# Residue replacements in a minibinder against glutamine cyclotransferase

The target was glutamine cyclotransferase from Aerococcaceae.

Target sequence: MKRKKSLLAFLMIASLCQPATTWAAEVDLLDKYPVKTPLFTQGLELDPTGKELILGTGLEGKSQLGKFNLQSGELEDAQNLPNNYFGEGITFTPNALWQLTWKEKKVLKRDPKTFEILDEIDINTEGWGICYDPDEKVIWRSDGTSTLYKHDPETFELLGQVKIMNGKLAASKLNELEWANGHIYANRLYRDEILKIDLASESVVETYDVRPMLDQTLNEEEIASVDTLNGIAHIEGDEFYITGKLYPYIYKVRLK

Starting binder: MIKPSAHIKVIRLLYKVLKEENGSIENPEELDIAIDQAFEQAENDILLINFNGKTYRVDLSEL

The predicted pose of the binder on its target:
């Protein structure tokens, strides 16, 4: 009896005292919205009113920009990019919708209401992800390295750059970007995680593991069909839409 | 039909294996480097991924 009581107390203490061993936080799933036709998503952004979800796709000769209808699951009012352009990330500033291109090393300046291409500006590296900081009024851009580039939001002039660290190592393969609540949220190519970046420390301060959500919502055939997690749109507070290349859903999530 | 890249399939497979072995994945940037190196050195569709003192073998033809 004493041995059984001591064993039970030991097991309960050990179970209660086991540290939560997480290298990443989990994503809190709030809702999911079917995507009818697979999209090679490269950019995801709510318009300034918060009512229209704007989605940009990649692939040379097939790149589009349109309004994603969460109820129908379809990309609507799609406009094609020039056939030689591979579409990348998108962001709104007060005066424009900006869309990056990949190896073409251009940013497209678009009318923020009609999406008509008004100008093209050369950039120094590949275009991957982009976001707008409304507090400092600057654009941040990624190029698949650990470097974020700072740009003027009206002229797109290069203003500077920072290298992002994740612990002792550089945060590699930074992709889609989103500004929210004083931080940059980033996808990484080939990773099922979202990074929360603090620019003041030039560091990753949180990592959100999306894999449990994918396992919960996708069967084995769907898991085999989806490509990289890519696309982050801030809704409000800690709530976001997220998706990925060839994903069957856009997810509404909380990133605490 | 567009198919997912071999990279994402390998990372997802290795992620699953590492979580089963260790309960977590430490040093994700070192894991990225190891996977990139394995792809550079691959022969006959076999990846040898050296990470945390172990070697993980992935047969790309089975993905």
């Amino acid at each position: 009896m004493k041995r059984k009581k001591s064993l039970l107390a030991f097991l309960m203490i050990a179970s209660l005292c086991q540290p939560a061993t997480t290298w990443a936080a989990e994503v809190d799933l709030l809702d999911k919205y079917p995507v009818k036709t697979p999209l090679f998503t490269q950019g995801l952004e709510l318009d300034p009113t918060g009512k229209e979800l704007i989605l940009g796709t990649g692939l040379e000769g097939k790149s589009q920009l349109g309004k994603f209808n969460l109820q129908s699951g379809e990309l609507e009012d799609a406009q094609n990019l020039p056939n030689n352009y591979f579409g990348e990330g998108i962001t709104f500033t007060p005066n424009a919708l900006w869309q990056l291109t990949w190896k073409e090393k251009k940013v497209l300046k678009r009318d923020p209401k009609t999406f008509e291409i008004l100008d093209e500006i050369d950039i120094n590296t590949e275009g991957w992800g982009i976001c707008y900081d409304p507090d400092e009024k600057v654009i941040w851009r990624s190029d698949g390295t650990s470097t974020l580039y700072k740009h003027d939001p009206e002229t797109f002039e290069l203003l500077g750059q920072v290298k992002i660290m994740n612990g002792k190592l550089a945060a590699s393969k930074l992709n889609e970007l989103e500004w929210a609540n004083g931080h940059i949220y980033a996808n990484r190519l080939y990773r099922d995680e979202i990074l929360k970046i603090d620019l003041a420390s030039e560091s990753v301060v949180e990592t959100y593991d999306v894999r449990p959500m994918l396992d919960q919502t996708l069967n084995e055939e769907e898991i085999a069909s989806v490509d990289t997690l890519n696309g982050i749109a801030h809704i409000e507070g800690d709530e976001f839409y997220i998706t990925g290349k060839l994903y069957p859903y856009i997810y509404k999530v909380r990133l605490k | 039909m567009i198919k997912p890249s071999a990279h994402i399939k390998v990372i997802r497979l290795l992620y699953k294996v590492l979580k089963e072995e260790n309960g977590s994945i430490e040093n994700p940037e070192e894991l990225d480097i190891a996977i990139d190196q394995a792809f550079e050195q691959a022969e006959n569709d076999i990846l040898l991924i050296n990470f945390n003192g172990k070697t993980y073998r992935v047969d790309l033809s089975e993905l």

All structures and outcomes here were computed rather than measured, and real binding may differ.

## S5E/H7Q/I25T/E30A

The starting binder served as the first template. Its Ser5 backbone hydrogen-bonded to target Asp227, while its His7, Ile25 and Glu30 rested against target Tyr190, Trp23 and Leu169, respectively. Checked in silico, the variant looked like a downgrade. It could not be placed reliably on the target, so no contacts explained the loss.

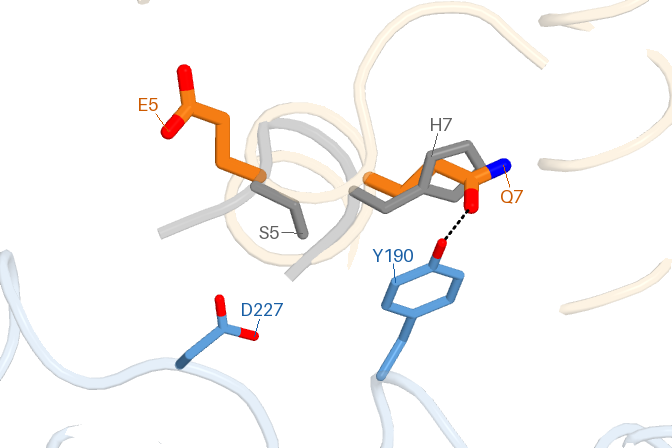
H7Q and S5E near target Tyr190 and Asp227, with old side chains gray, new ones orange and target residues blue. Each close-up shows one of several predicted models, with close polar atoms joined by dashes; a bond that most other predictions lack is treated as absent in the text.

## I2R/K3D/I25M/P28K

Binder Ile2 lay against target Phe40, Leu59 and Leu246, and Lys3 grazed the target. Binder Ile25 met target Trp23, and the binder's Pro28 backbone bonded to target Arg191. With these replacements, the binder was predicted to hold less firmly. In a shifted pose, its Met25 and Lys28 touched Trp23, but its Arg2 and Asp3 found no lasting partners. Charged arginine probably suited the hydrophobic patch poorly.

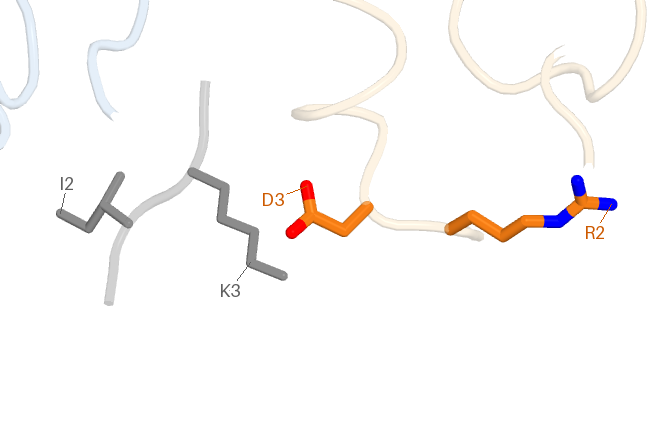
I2R and K3D, with no target residue close enough to draw.

## R12F/Y15F/E29L

Binder Arg12 formed a salt bridge with target Asp192, binder Tyr15 hydrogen-bonded to target Asp209, and binder Glu29 engaged target Asn166, Ser172 and Arg188. If all were replaced, the prediction ran, binding would be far worse. No dependable pose emerged. The nonpolar side chains presumably could not supply those polar bonds, though no single replacement could be blamed.

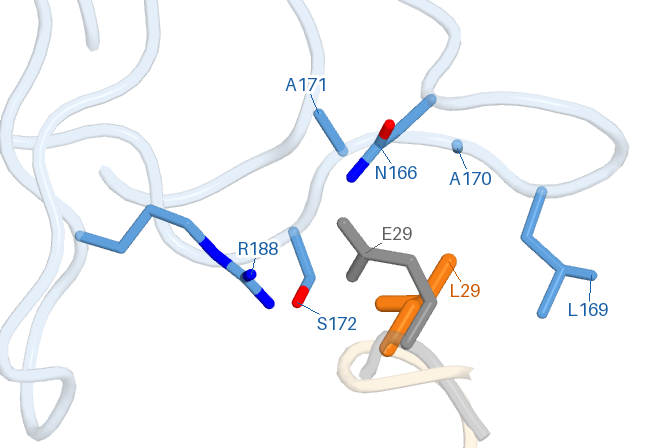
E29L overlaid on the template's pose, near target Asn166, Ser172 and Arg188.

## K19N/S24Q/E30L/L31V

Binder Lys19 and Leu31 had no steady target partners, binder Ser24 brushed target Thr21 and Trp23, and binder Glu30 leaned on target Leu169. The change seemed to hurt predicted binding. The variant's placement was uncertain, and the sparse original contacts offered little explanation.

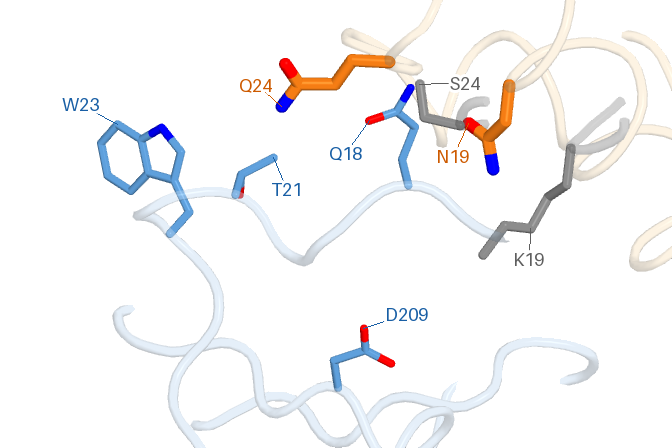
S24Q and K19N near target Gln18, Thr21, Trp23 and Asp209.

## R12V/I25F/E30Y/D32Y

Binder Arg12 paired with target Asp192, and binder Asp32 with target Arg188 and Arg191. The binder's Ile25 and Glu30 touched target Trp23 and Leu169. In silico, this looked like a large downgrade, with no trustworthy pose. Removing salt-bridging charges from both helices was a plausible cause.

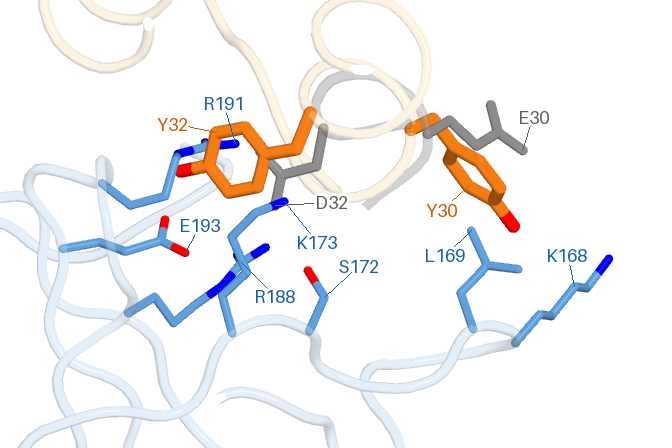
D32Y and E30Y overlaid on the template's pose, near target Leu169, Arg188 and Arg191.

## I8L/I11W/E29D

Binder Ile8 and Ile11 both rested on target Tyr190, with Ile8 also meeting target Asp227. Binder Glu29 bonded to target Asn166, Ser172 and Arg188. With these replacements, the modelled binder held the target far more firmly, and the variant became the template.

Binder Leu8 additionally reached target Thr228, and binder Trp11 lay against target Arg191. Binder Asp29 formed salt bridges with both Arg188 and Arg191, although it sat near the like charge of target Glu193 and binder Asp32 lost its bridge to Arg188. An indole ring offers arginine a broad, electron-rich face, and the shorter acid may have fitted the arginine pair better. Neither effect was tested alone.

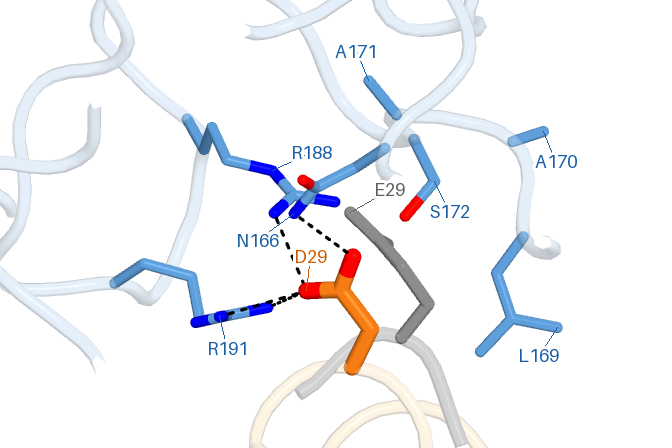
E29D near target Asn166, Ser172, Arg188 and Arg191.

## S5K/W11E/I25H/E30Y

The template's Ser5, Trp11 and Ile25 touched target Tyr190, Arg191 and Trp23, respectively, and its Glu30 skimmed target Leu169. The change seemed to hurt computed binding badly. Binder Glu11 still met Arg191, but without a salt bridge, and binder Tyr30 rested on Leu169. The binder's Lys5 and His25 made only glancing contact, and its N-terminal packing loosened. This suggested that opposite charge was no substitute for tryptophan's ring, though the other replacements may have contributed.

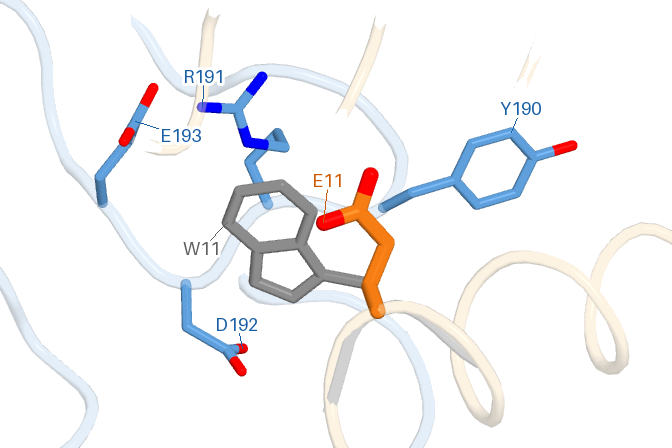
W11E near target Tyr190, Arg191, Asp192 and Glu193.

## P4S/Y15L/D29G/E30Q

Binder Pro4 sat against target Ser225 through Asp227. The binder's Tyr15 bonded to target Asp209, its Asp29 paired with target Arg188 and Arg191, and its Glu30 grazed target Leu169. If these replacements were made, binding was expected to be much worse. No reliable pose was found. Losing the tyrosine hydroxyl and aspartate charge probably mattered, as might a more flexible backbone.

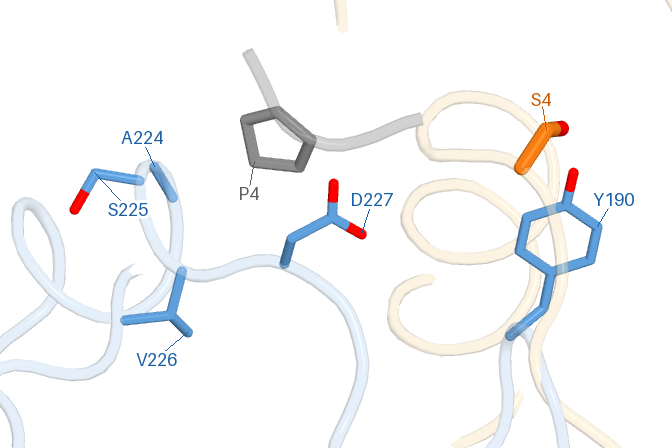
P4S overlaid on the template's pose, near target Ser225, Val226 and Asp227.

## L8I/R12Q/P28K

Binder Leu8 contacted target Tyr190, Asp227 and Thr228, binder Arg12 bonded to target Asp192 and the backbone of Val226 and Asp227, and binder Pro28 touched target Trp23. Checked computationally, the variant looked like a major downgrade. The pose moved, leaving binder Gln12 with only faint contacts. Binder Ile8 kept leucine's partners, and binder Lys28 paired with target Glu193 and Asp209, while binder Tyr15 let go of Asp209. The new salt bridges apparently could not offset the lost bonds.

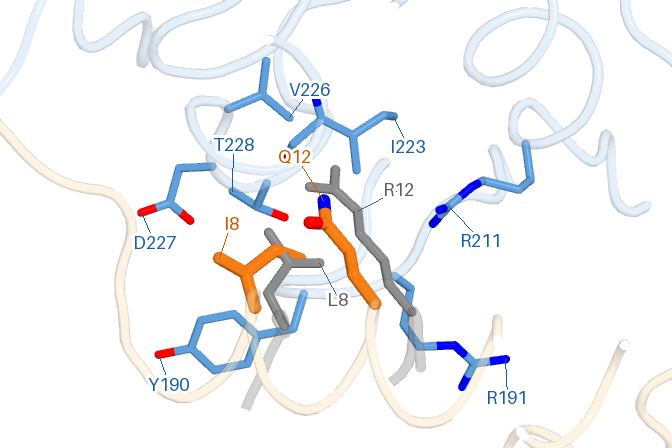
R12Q and L8I near target Tyr190, Arg211, Val226 and Asp227.

## G23I/E26G/P28S/D45N

Binder Gly23 and Asp45 lacked steady target contacts, binder Glu26 brushed target Thr21, and binder Pro28 lay on target Trp23. With these replacements, the binder was predicted to hold more firmly, and all four were carried into the template.

Binder Ser28 kept the Trp23 contact and hydrogen-bonded to target Arg191 and Glu193, while neighbouring Asn27 gained bonds to target Asn166. The binder's Ile23 and Asn45 had no lasting partners, and its Gly26 only grazed Trp23. Serine's hydroxyl plausibly suited this charged spot, and glycine may have let the loop adjust, but their contributions were not separated.

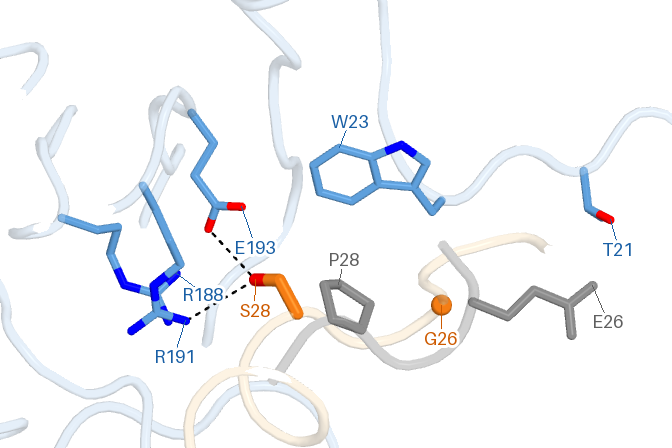
P28S and E26G near target Thr21, Trp23, Arg191 and Glu193.

## K16S/S28A/D32Y

Binder Lys16 paired with target Glu220, binder Ser28 bonded to target Arg191 and Glu193, and binder Asp32 bridged target Lys173 and Arg191. The change seemed to hurt predicted binding greatly. The binder's Ser16 lost contact and its Ala28 scarcely reached Arg191. Its Tyr32 lay against the basic residues and bonded to the backbone of target Leu189. That added packing probably could not repay the missing charges and serine hydroxyl.

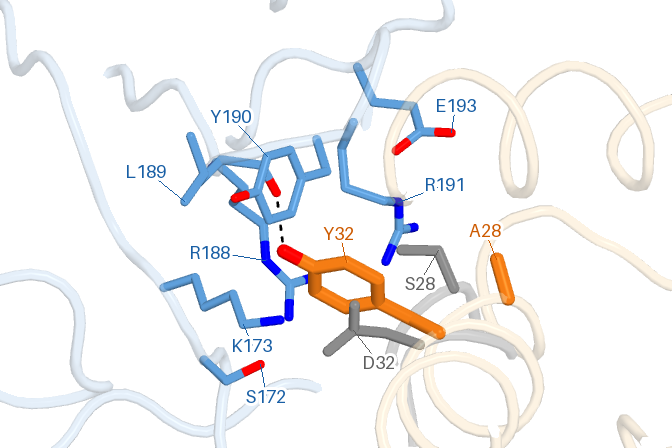
D32Y and S28A near target Lys173, Leu189, Arg191 and Glu193.

## I25T/N27I/D29E

Binder Ile25 touched target Trp23, binder Asn27 bonded to target Asn166, and binder Asp29 engaged target Asn166, Ser172, Arg188 and Arg191. If these were replaced, far worse binding was expected. Binder Thr25 left Trp23, and binder Ile27 met target Thr207. Binder Glu29 kept Asn166 and Arg188 but lost Ser172 and Arg191, and binder Ser28 lost its hydrogen bonds. These neighbouring positions seemed to depend on one another.

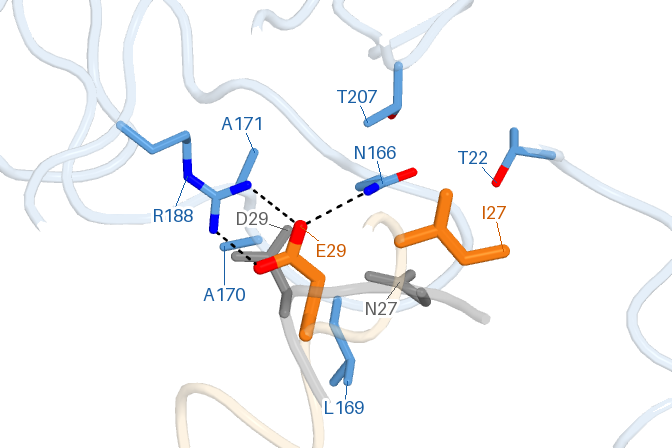
D29E and N27I near target Asn166, Arg188 and Thr207.

## P4Y/R12Q/D32E

Binder Pro4 rested on target Ser225 and Asp227. Binder Arg12 linked target Asp192 with the backbone of target Ile223, Val226 and Asp227, and binder Asp32 paired with target Lys173 and Arg191. In silico, the variant looked like a steep downgrade. Binder Tyr4 retained only Asp227, and binder Glu32 kept both salt bridges but lost a bond to target Ser172. Binder Gln12 hydrogen-bonded to Asp192 yet missed the backbone, suggesting that arginine's reach and charge mattered.

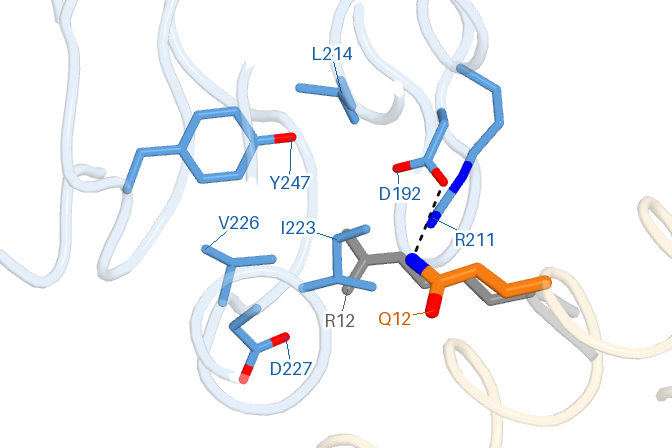
R12Q near target Asp192, Arg211, Ile223, Val226 and Asp227.

## S5D/L8F/D36A

Binder Ser5 and Leu8 lay against target Tyr190, Leu8 also met target Asp227 and Thr228, and binder Asp36 paired with target Lys173. The change seemed to hurt modelled binding severely. Binder Phe8 traded Asp227 for target Asp192, while the binder's Asp5 and His7 loosened from Tyr190 and its Ala36 had no partner. The bulky ring may have disturbed nearby packing, compounding the lost salt bridge.

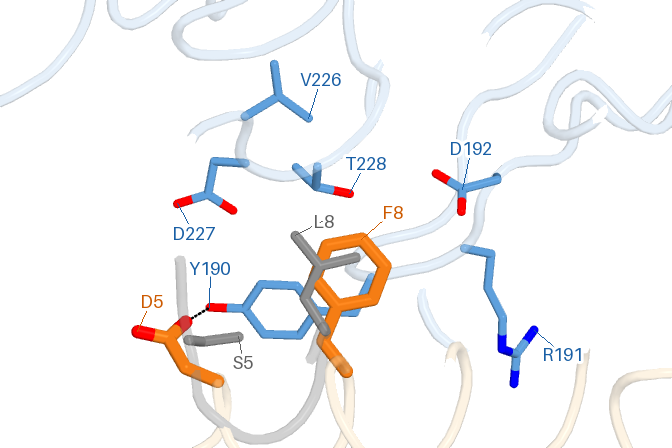
L8F and S5D near target Tyr190, Asp192, Asp227 and Thr228.

## L8I/W11I/S28P/D29E

These replacements restored starting residues. The template's Leu8 touched target Tyr190, and its Trp11, Ser28 and Asp29 converged on target Arg191. Checked by computation, the variant looked like a large downgrade. Both isoleucines still made contact, but binder Pro28 lacked serine's side-chain bonds, binder Glu29 formed a salt bridge only with target Arg188, and binder Tyr15 switched from target Asp209 to Arg191. The network around Arg191 therefore seemed important as a group.

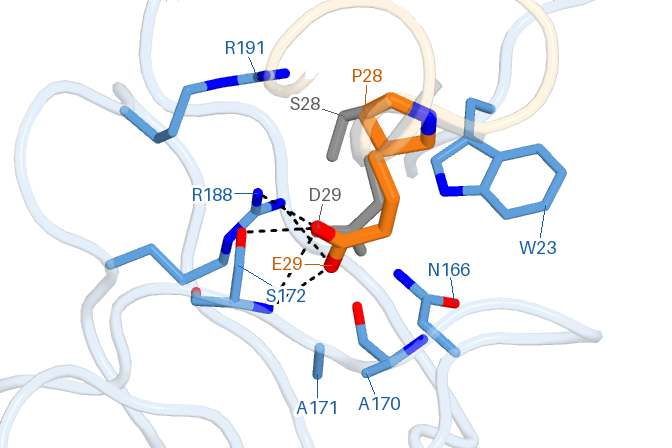
D29E and S28P near target Trp23, Ser172, Arg188 and Arg191.

## I2M/Y15E/G26V

Binder Ile2 covered target Phe40, Leu59 and Leu246, binder Tyr15 contacted target Asp209 and Arg211, and binder Gly26 skimmed target Trp23. With these replacements, the binder was predicted to hold less firmly. Its Met2 and Val26 made no stable contacts. Its Glu15 paired with Arg211 but approached target Asp192 and Asp209, so repulsion and lost packing probably outweighed that salt bridge.

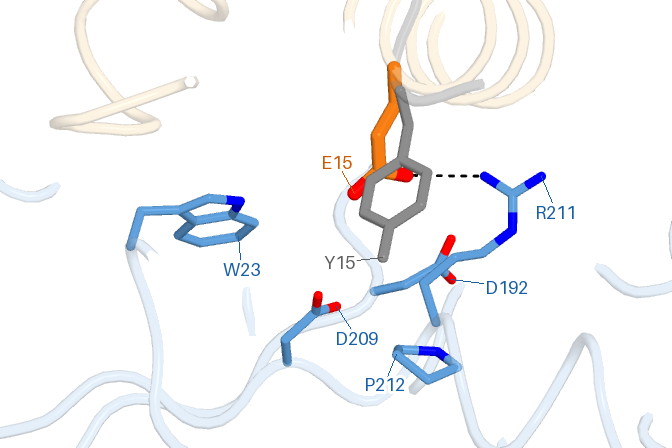
Y15E near target Asp192, Asp209 and Arg211.

## P4R/Y15I/D29Q/D32N

Binder Pro4 touched target Ser225 and Asp227, and binder Tyr15 bonded to target Asp209. Together, binder Asp29 and Asp32 paired with target Lys173, Arg188 and Arg191. If all were replaced, binding was predicted to be far worse. The pose remained unresolved. Amides can hydrogen-bond but cannot form salt bridges, so neutralizing both acids was a likely contributor.

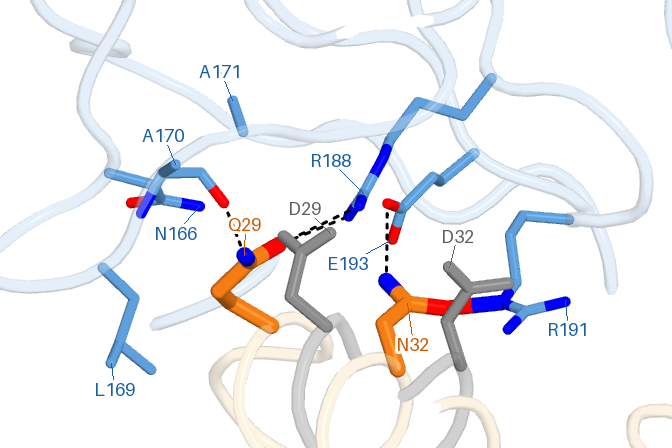
D29Q and D32N near target Asn166, Arg188 and Arg191.

## R12K/N27Q/D29F

Binder Arg12 engaged target Asp192 and nearby backbone, binder Asn27 bonded to target Asn166, and binder Asp29 bridged target Arg188 and Arg191. The change seemed to hurt computed binding sharply. In an altered pose, binder Lys12 kept bonds to the backbone of target Ile223 and Val226 but lost Asp192. Binder Gln27 moved to target Trp23, and binder Phe29 offered only packing. Lysine apparently could not reproduce the bonding of arginine's forked guanidinium group, though losing the acid may have mattered as much.

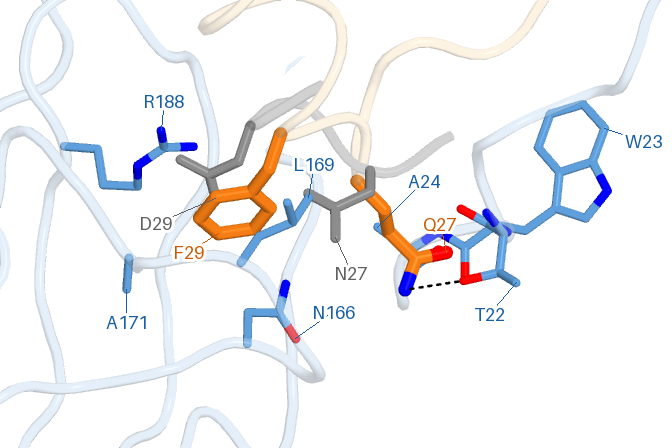
D29F and N27Q near target Trp23, Asn166 and Arg188, with the template overlaid on the variant's pose.

## The resulting design

The best design combined I8L/I11W/E29D with G23I/E26G/P28S/D45N. It had a confidently modelled interface and was predicted to bind far better than the start.

Final sequence: MIKPSAHLKVWRLLYKVLKEENISIGNSDELDIAIDQAFEQAENNILLINFNGKTYRVDLSEL

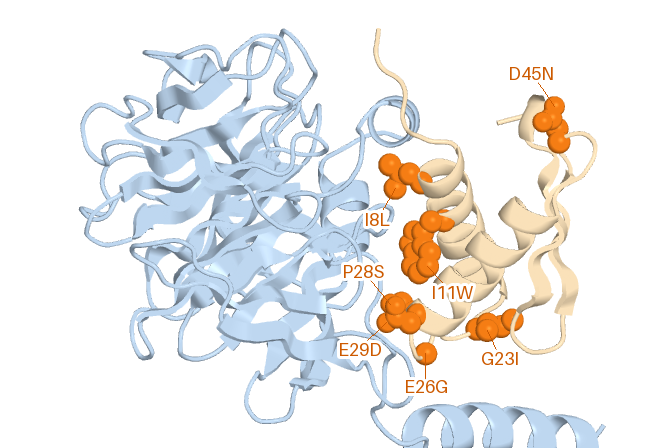
The whole final complex, with the target pale blue, the binder pale orange and side chains that differ from the start as orange spheres.

## What this target wanted from a binder

Because replacements always came in groups, preferences at single positions remained inferences. On the binder's first helix, the predictions favored an aliphatic Leu8 against target Tyr190, an aromatic Trp11 against target Arg191, and a Tyr15 hydroxyl for target Asp209. They also favored binder Arg12, spanning target Asp192 and the backbone around Val226, since every variant that replaced it fared far worse.

On the second helix, they favored a small, polar Ser28 beside target Arg191 and Glu193, and short acids at binder positions 29, 32 and 36 facing the target's basic cluster of Lys173, Arg188 and Arg191. In the binder's loops, Ile2 and Ile25 covered hydrophobic surfaces at target Phe40 and Trp23, Pro4 rested by target Ser225, and Asn27 bonded to target Asn166.

The predictions disfavored variants that neutralized those acids, put charge at binder position 2, placed glutamate at 11 or 15, or introduced a bulky ring at 8.